Designing a nanobody against a Lar family protein

The target is a restriction alleviation protein of the Lar family, from Enterobacterales.

Target sequence: MNSLTYLEWMKHLPKDDGSYSSCECPACGKKGLSYQYFGFDNGDIGWKVIWCETCKSGVKISRTKILEGASRLIDFQEQERFFETKPELKLIV

Starting nanobody, numbered sequentially along the chain: QVQLQESGGGLVQAGGSLRLSCAVSGISVSIIDVYWYRQAPGKQRELVAIIMETGDIYYADSAKGRFTISRDNTKNTVYLQMDNLKPEDTAVYYCNARYLTKSYWGQGTQVTVSS

Co-folded model of the target and the binder:
Amino acid sequence: MNSLTYLEWMKHLPKDDGSYSSCECPACGKKGLSYQYFGFDNGDIGWKVIWCETCKSGVKISRTKILEGASRLIDFQEQERFFETKPELKLIV
Amino acid sequence: QVQLQESGGGLVQAGGSLRLSCAVSGISVSIIDVYWYRQAPGKQRELVAIIMETGDIYYADSAKGRFTISRDNTKNTVYLQMDNLKPEDTAVYYCNARYLTKSYWGQGTQVTVSS
């Protein structure tokens, strides 16, 4: 069960997206966090969702720098499809 | 039940201003992300502006410098102030609320900008 606060998530996350796959989920303890960036096609600032593939607990980060080379969802339909295909996510903010 | 109702559209001359409202009921605007989209005839719906539950704000390039999104928690309403309007801003404008993985839409309000 995801009873963590946003701040508790932030304290647990690595500073580098490359480390998420080896990061333990702060809610269930299993290794492996996934992430997805969202934004416009301009600039290097956007938002992201981070979640555990095992327990589906996650967090939305409403403002983040998008790392160089990272994929982001810009198109309206792609953004909607992301959430439609993942109804089990238990996000907090 | 969550409902969104847009208002404030109409006909305006180029260079003019309009303020759109998105009145929200059934959920507090303080915990949702609110998006403004627009769709012109024959075109794809495009994102114009976002105000996140945190207060973070984003604009599309076409809106930067001319449009301002804001939120009034006491009226449970999100606004889109549109200044220096151009004919290419003519579209139906929709508000969308996202609460985590759930999404809610208004019916839209028509904005027509004449030269």

All structures and binding outcomes here are computed, and none has been measured.

What happens when the binder's Asn96, in CDR3, is changed to Lys? Prediction: the candidate binds better. Asparagine has no steady partner, whereas the longer, positive lysine forms a salt bridge with Glu80 on a target helix. That pairing probably outweighs the contacts that binder Thr54 loses with target Ser62, and binder Tyr58 with target Gly46. This becomes the working design.

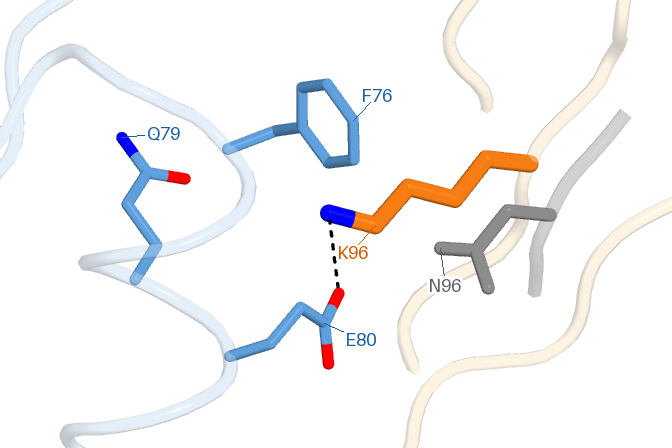
Asn96 to Lys near target Phe76, Gln79 and Glu80, with the old side chain gray, the new one orange and target residues blue. In every panel, a dashed line is a polar contact in that particular model; the discussion ignores those that don't recur across predictions.

How does Tyr58 to Lys, in CDR2, fare? Prediction: it is disfavored by the calculation. Tyrosine lies against target Phe40 and Ile45 and hydrogen-bonds to target Arg63. Lysine keeps only Phe40, and binder Arg98 and Ser103 lose their links to target Glu80. A flexible, charged chain may suit Phe40 less well than a ring does. Tyr58 stays.

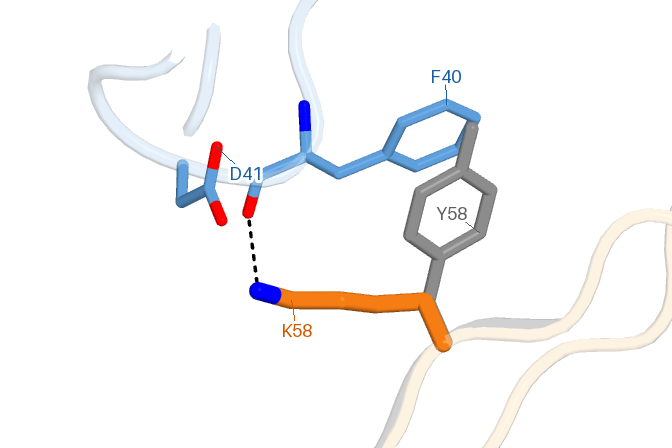
Tyr58 to Lys near target Phe40 and Asp41, with the old binder laid onto the new pose.

What comes of Ser103 to Ala, in CDR3? Prediction: binding is about the same. Without a hydroxyl, alanine gives up serine's hydrogen bond to target Glu80 and only grazes it. Binder Arg98 also loses its salt bridge there, but binder Trp105 gains a hydrogen bond to Glu80 and binder Leu100 meets target Lys60. These shifts may cancel out. Ser103 is kept.

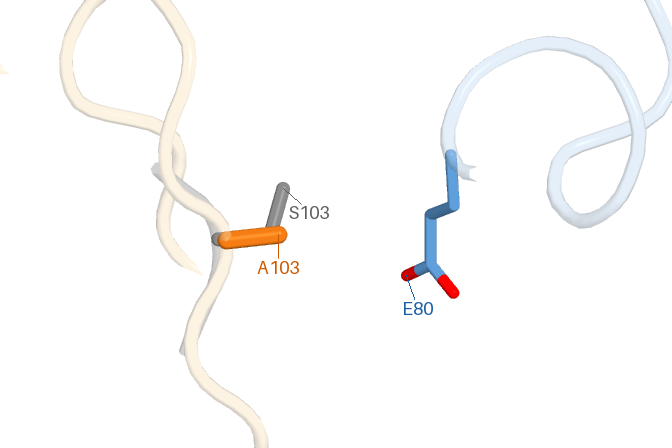
Ser103 to Ala beside target Glu80.

What does Tyr35 to Ile do in CDR1? Prediction: the candidate binds far worse. Tyrosine only brushes target Trp47, yet with isoleucine no reliable complex emerges. So slight a contact does not explain the result, though the tyrosine may support the binder's own surface. The working design is unchanged.

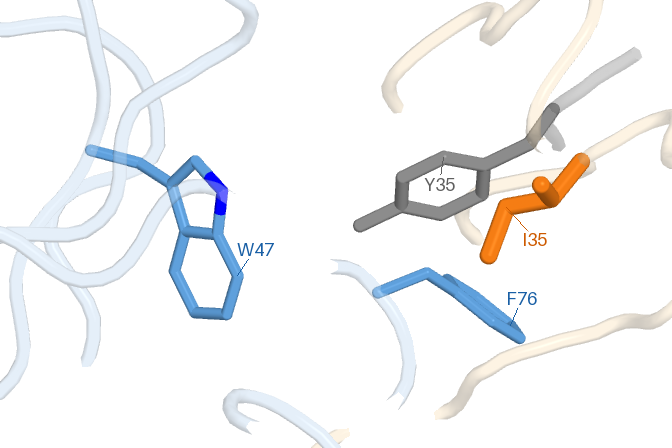
Tyr35 to Ile near target Trp47 and Phe76.

What about Tyr35 to Phe, Tyr58 to Trp and Ser103 to Tyr together? Prediction: the calculation strongly disfavors the set. Position 35 loses its hydroxyl near target Trp47, position 58 grows bulkier beside target Phe40, and a large ring replaces the serine that bonds to target Glu80. The binder has no dependable placement, and the blame cannot be assigned to one replacement. None is kept.

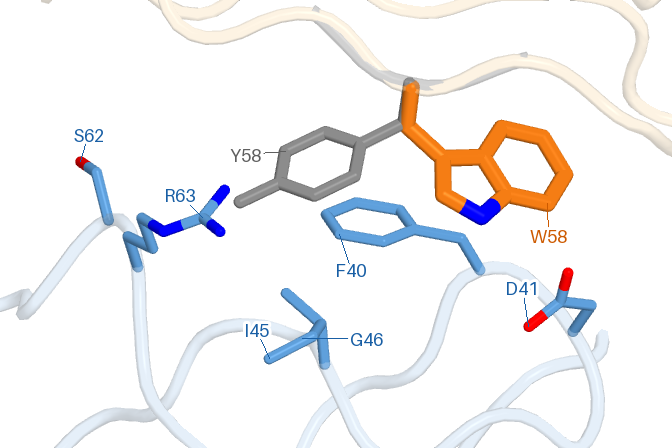
Tyr58 to Trp near target Phe40, Ile45 and Arg63, with the variant laid onto the earlier design's pose.

How do Glu53 to Asp and Tyr58 to His, in CDR2, fare alongside Thr101 to Val, in CDR3? Prediction: this candidate binds better. The shorter aspartate preserves the salt bridge to target Lys60 and the hydrogen bond to target Ser62. Histidine keeps a ring against target Phe40 but lets go of Ile45 and Arg63. Valine touches target Phe83 and Leu91 as threonine does, with a methyl in place of the hydroxyl, which plausibly suits these nonpolar neighbors.

Elsewhere, binder Leu100 gains contact with target Lys60 and binder Leu47 leaves target Phe40. No single replacement can take the credit, and all three enter the working design.

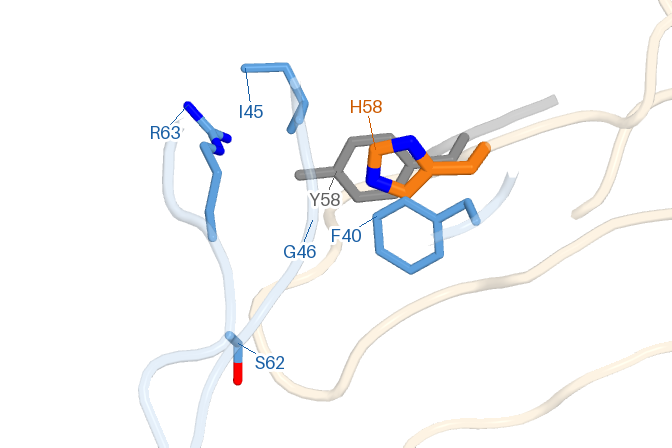
Tyr58 to His near target Phe40, Ile45 and Arg63.

What follows from Val101 to Ile, in CDR3? Prediction: it is favored by the calculation. Isoleucine retains valine's contacts with target Phe83 and Leu91 and also reaches target Pro87. Its extra carbon probably fills this hydrophobic patch more fully. Ile101 is carried forward.

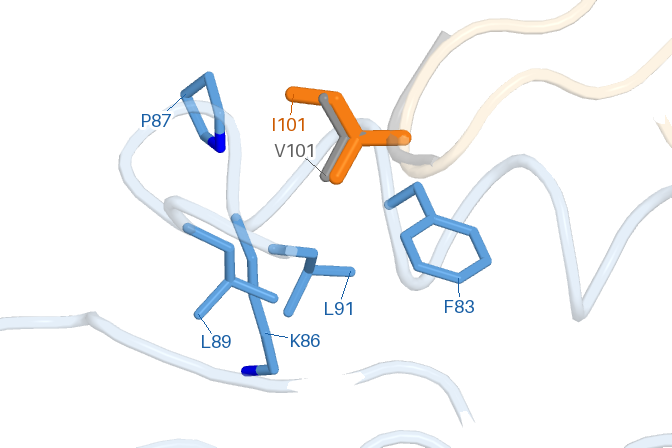
Val101 to Ile among target Phe83, Pro87 and Leu91.

What is the effect of Met52 to Arg, in CDR2? Prediction: the candidate binds better. Methionine rests on target Phe40, Trp47 and Ser62. Arginine still lies against the aromatic rings and adds a hydrogen bond to the backbone of Ser62, which may compensate for bringing a positive charge close to target Lys60.

Other binder contacts shift too: Leu47 takes over from Arg45 at target Phe76, Thr54 meets target Arg63, Arg98 leaves target Trp47, and Ser103 loses its bond to target Glu80. Arg52 joins the working design.

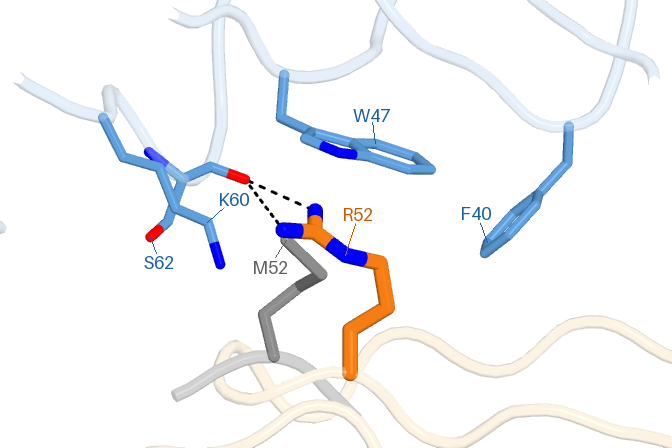
Met52 to Arg near target Phe40, Trp47, Lys60 and Ser62.

How does Thr54 to Ile, in CDR2, turn out? Prediction: binding hardly changes. Both branched side chains sit against target Ser62 and Arg63, although the hydrogen bond from the binder's backbone to Arg63 disappears. Extra nonpolar surface seems to bring no net benefit beside this polar loop. Thr54 remains.

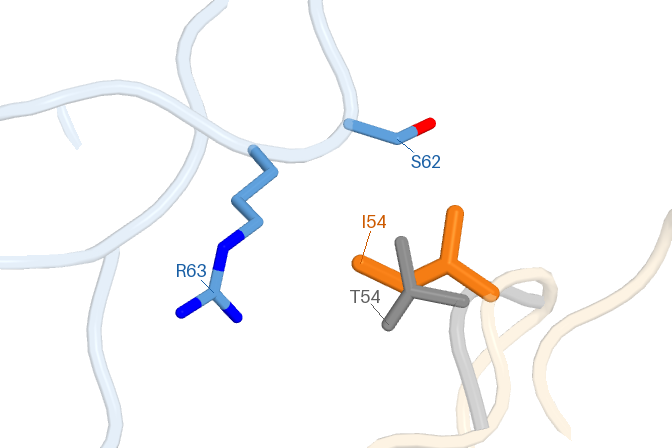
Thr54 to Ile beside target Ser62 and Arg63.

What happens with His58 to Tyr, the starting residue at this CDR2 position? Prediction: the calculation has no clear preference. Tyrosine keeps the contact with target Phe40 and adds target Phe76, while binder Ile50 loses touch with Phe40. Either ring appears to serve, which suggests that histidine was not the main source of the earlier three-replacement gain. His58 stays.

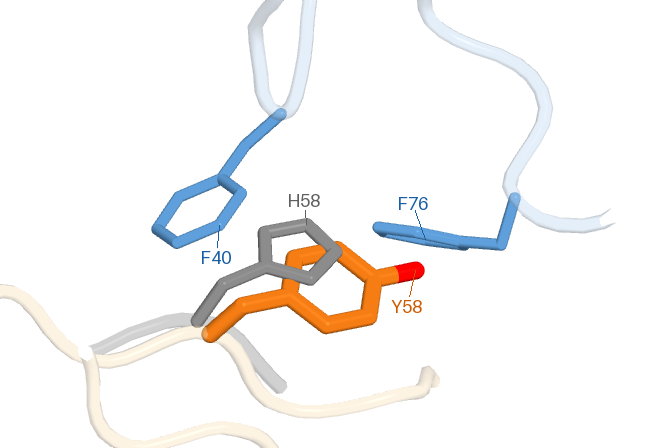
His58 to Tyr near target Phe40 and Phe76.

What does Ile101 to Tyr do in CDR3? Prediction: the candidate binds far worse. In the working design, isoleucine nestles against target Phe83 and Lys86. With tyrosine, the complex cannot be modelled with confidence. Since threonine, valine and isoleucine all fit here, the long, rigid ring is probably too large. Ile101 is retained.

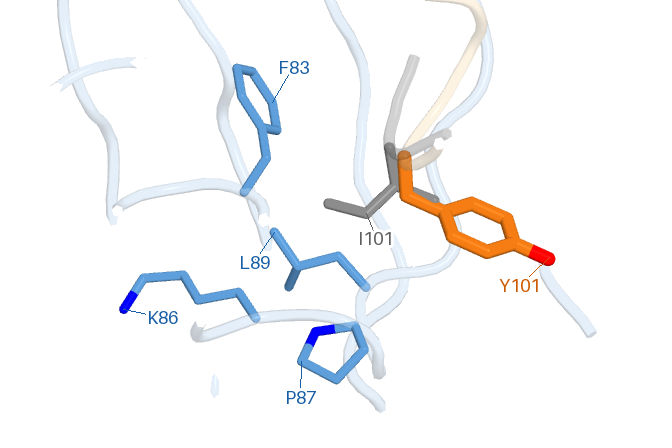
Ile101 to Tyr near target Phe83, Lys86 and Pro87, with the variant laid onto the earlier design's pose.

What comes of three CDR3 replacements, Arg98 to Thr, Leu100 to Ile and Ser103 to Lys? Prediction: they are strongly disfavored by the calculation. Arginine forms a salt bridge with target Glu80 and leans on target Phe83, while the short threonine finds no lasting partner. Isoleucine keeps leucine's contacts with target Leu91, Ile92 and Val93 but misses Lys60, which also loses its salt bridge to binder Asp53.

Lys103 pairs with target Glu84, where serine only skims Glu80, but that apparently cannot offset the losses. This candidate does not separate the three effects, and it is set aside.

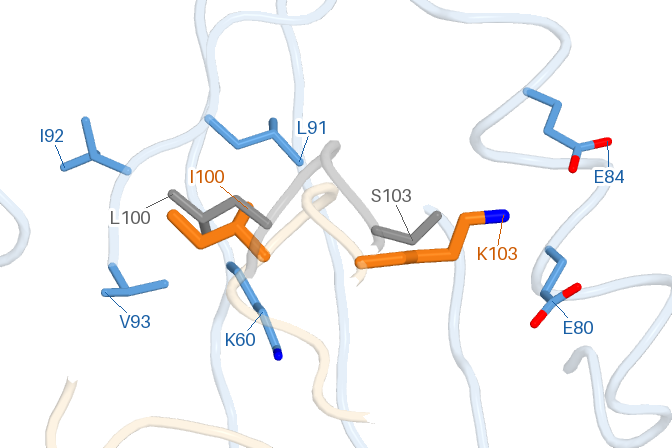
Leu100 to Ile and Ser103 to Lys, with target Lys60, Glu80, Glu84, Leu91, Ile92 and Val93.

How does Leu100 to Arg, in CDR3, fare? Prediction: the candidate binds much worse. Leucine fits against target Lys60, Leu91, Ile92 and Val93. Arginine holds only Leu91, touching it and hydrogen-bonding to its backbone. That bond seems a poor trade for the lost packing, and a positive charge probably suits neither the hydrophobic patch nor nearby Lys60. Leu100 stays.

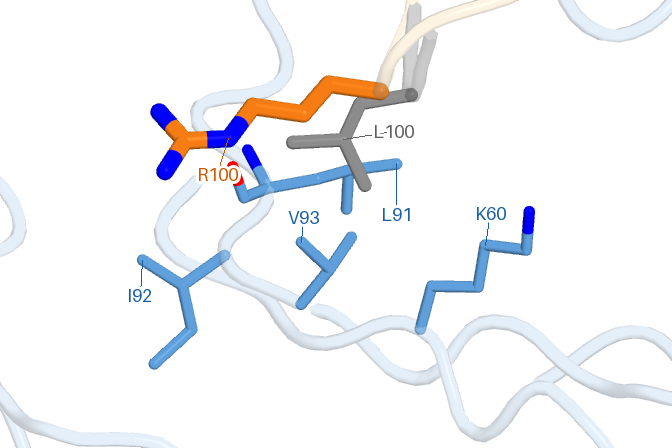
Leu100 to Arg near target Lys60, Leu91, Ile92 and Val93.

What is the effect of Arg52 to Lys, in CDR2? Prediction: the calculation disfavors it. Lysine still touches target Phe40 and Trp47 and still places a like charge near target Lys60, but it lacks the hydrogen bond to the backbone of target Ser62. Arginine's advantage therefore seems to lie in its reach and hydrogen bonding more than in its charge. Arg52 is kept.

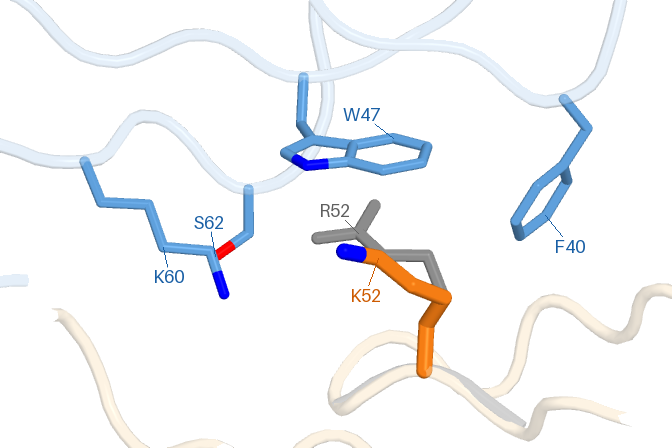
Arg52 to Lys near target Phe40, Trp47, Lys60 and Ser62.

What about Asp53 to Leu and Asp56 to Tyr, in CDR2, with Tyr99 to Leu, in CDR3? Prediction: this candidate binds far worse. In the working design, Asp53 pairs with target Lys60 and bonds to target Ser62, Asp56 pairs with target Arg63, and Tyr99 just grazes target Val93. The candidate yields no trustworthy complex. Removing the acids that face these basic residues is a plausible cause, though no replacement is isolated. All three are dropped.

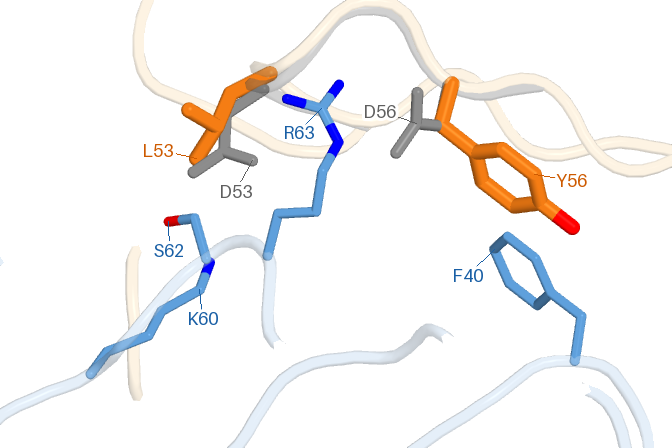
Asp56 to Tyr and Asp53 to Leu near target Lys60, Ser62 and Arg63, with the variant laid onto the earlier design's pose.

How does Leu100 to Ile turn out on its own? Prediction: the candidate binds worse. This CDR3 residue still meets target Leu91 and Val93 but loses Lys60 and Ile92, and binder Asp33 loses its salt bridge to Lys60. Isoleucine is the same size as leucine but branches nearer the backbone, so shape appears to matter as well as hydrophobicity. Leu100 remains.

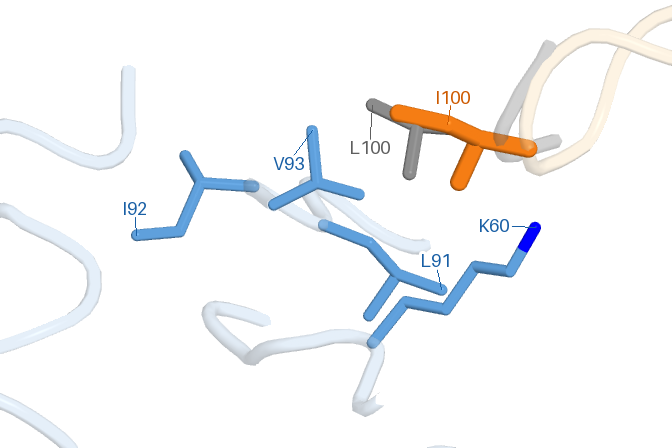
Leu100 to Ile near target Lys60, Leu91, Ile92 and Val93.

What does Arg52 to Gly do in CDR2? Prediction: it is heavily disfavored by the calculation. Glycine has no side chain to cover target Phe40 and Trp47 or to reach the backbone of target Ser62, and no convincing complex forms. Methionine, lysine and arginine all lie against those rings, so this position probably needs a long side chain. Arg52 stays.

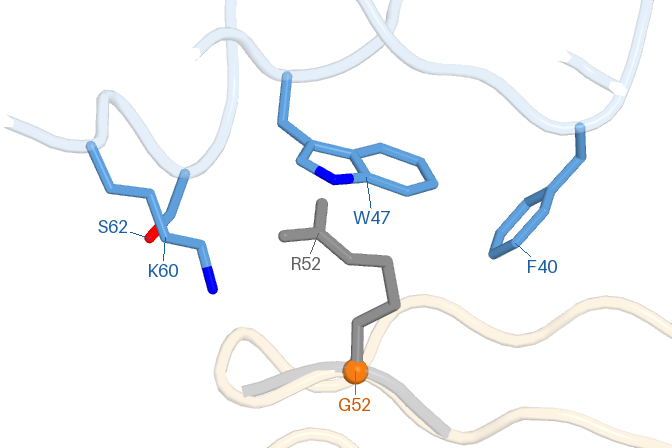
Arg52 to Gly near target Phe40, Trp47 and Ser62, with the variant laid onto the earlier design's pose.

The best design overall carries Met52 to Arg, Glu53 to Asp, Tyr58 to His, Asn96 to Lys and Thr101 to Ile. It is predicted to bind far better than the starting nanobody, with a confidently modelled interface.

Final sequence: QVQLQESGGGLVQAGGSLRLSCAVSGISVSIIDVYWYRQAPGKQRELVAIIRDTGDIHYADSAKGRFTISRDNTKNTVYLQMDNLKPEDTAVYYCKARYLIKSYWGQGTQVTVSS

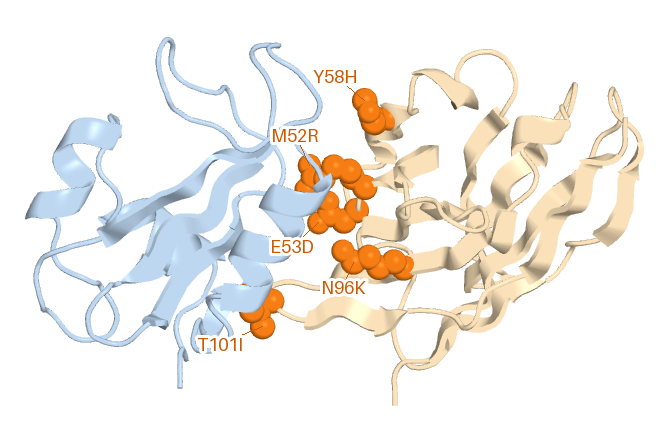
The whole final complex, with the target pale blue, the binder pale orange and side chains that differ from the start as orange spheres.

Against this target, the predictions favor complementary charges beside closely fitted nonpolar contacts. Target Glu80 is met by the binder's positive Lys96 and Arg98, target Lys60 by Asp33 and Asp53, and target Arg63 by Asp56. Target Phe40 and Trp47 call for a long side chain at binder position 52, preferably arginine, which also reaches the backbone of target Ser62. Histidine or tyrosine serves at binder position 58, and the framework's Tyr37 and Leu47 cover target Phe76. In CDR3, leucine at 100 suits target Leu91, Ile92 and Val93, while isoleucine at 101 suits target Phe83.

The predictions argue against lysine or glycine at binder position 52, lysine at 58, arginine or isoleucine at 100, tyrosine at 101 and isoleucine in place of Tyr35. Removing the binder's charged side chains at 53, 56 and 98 also looks unfavorable, although that evidence comes only from combined replacements.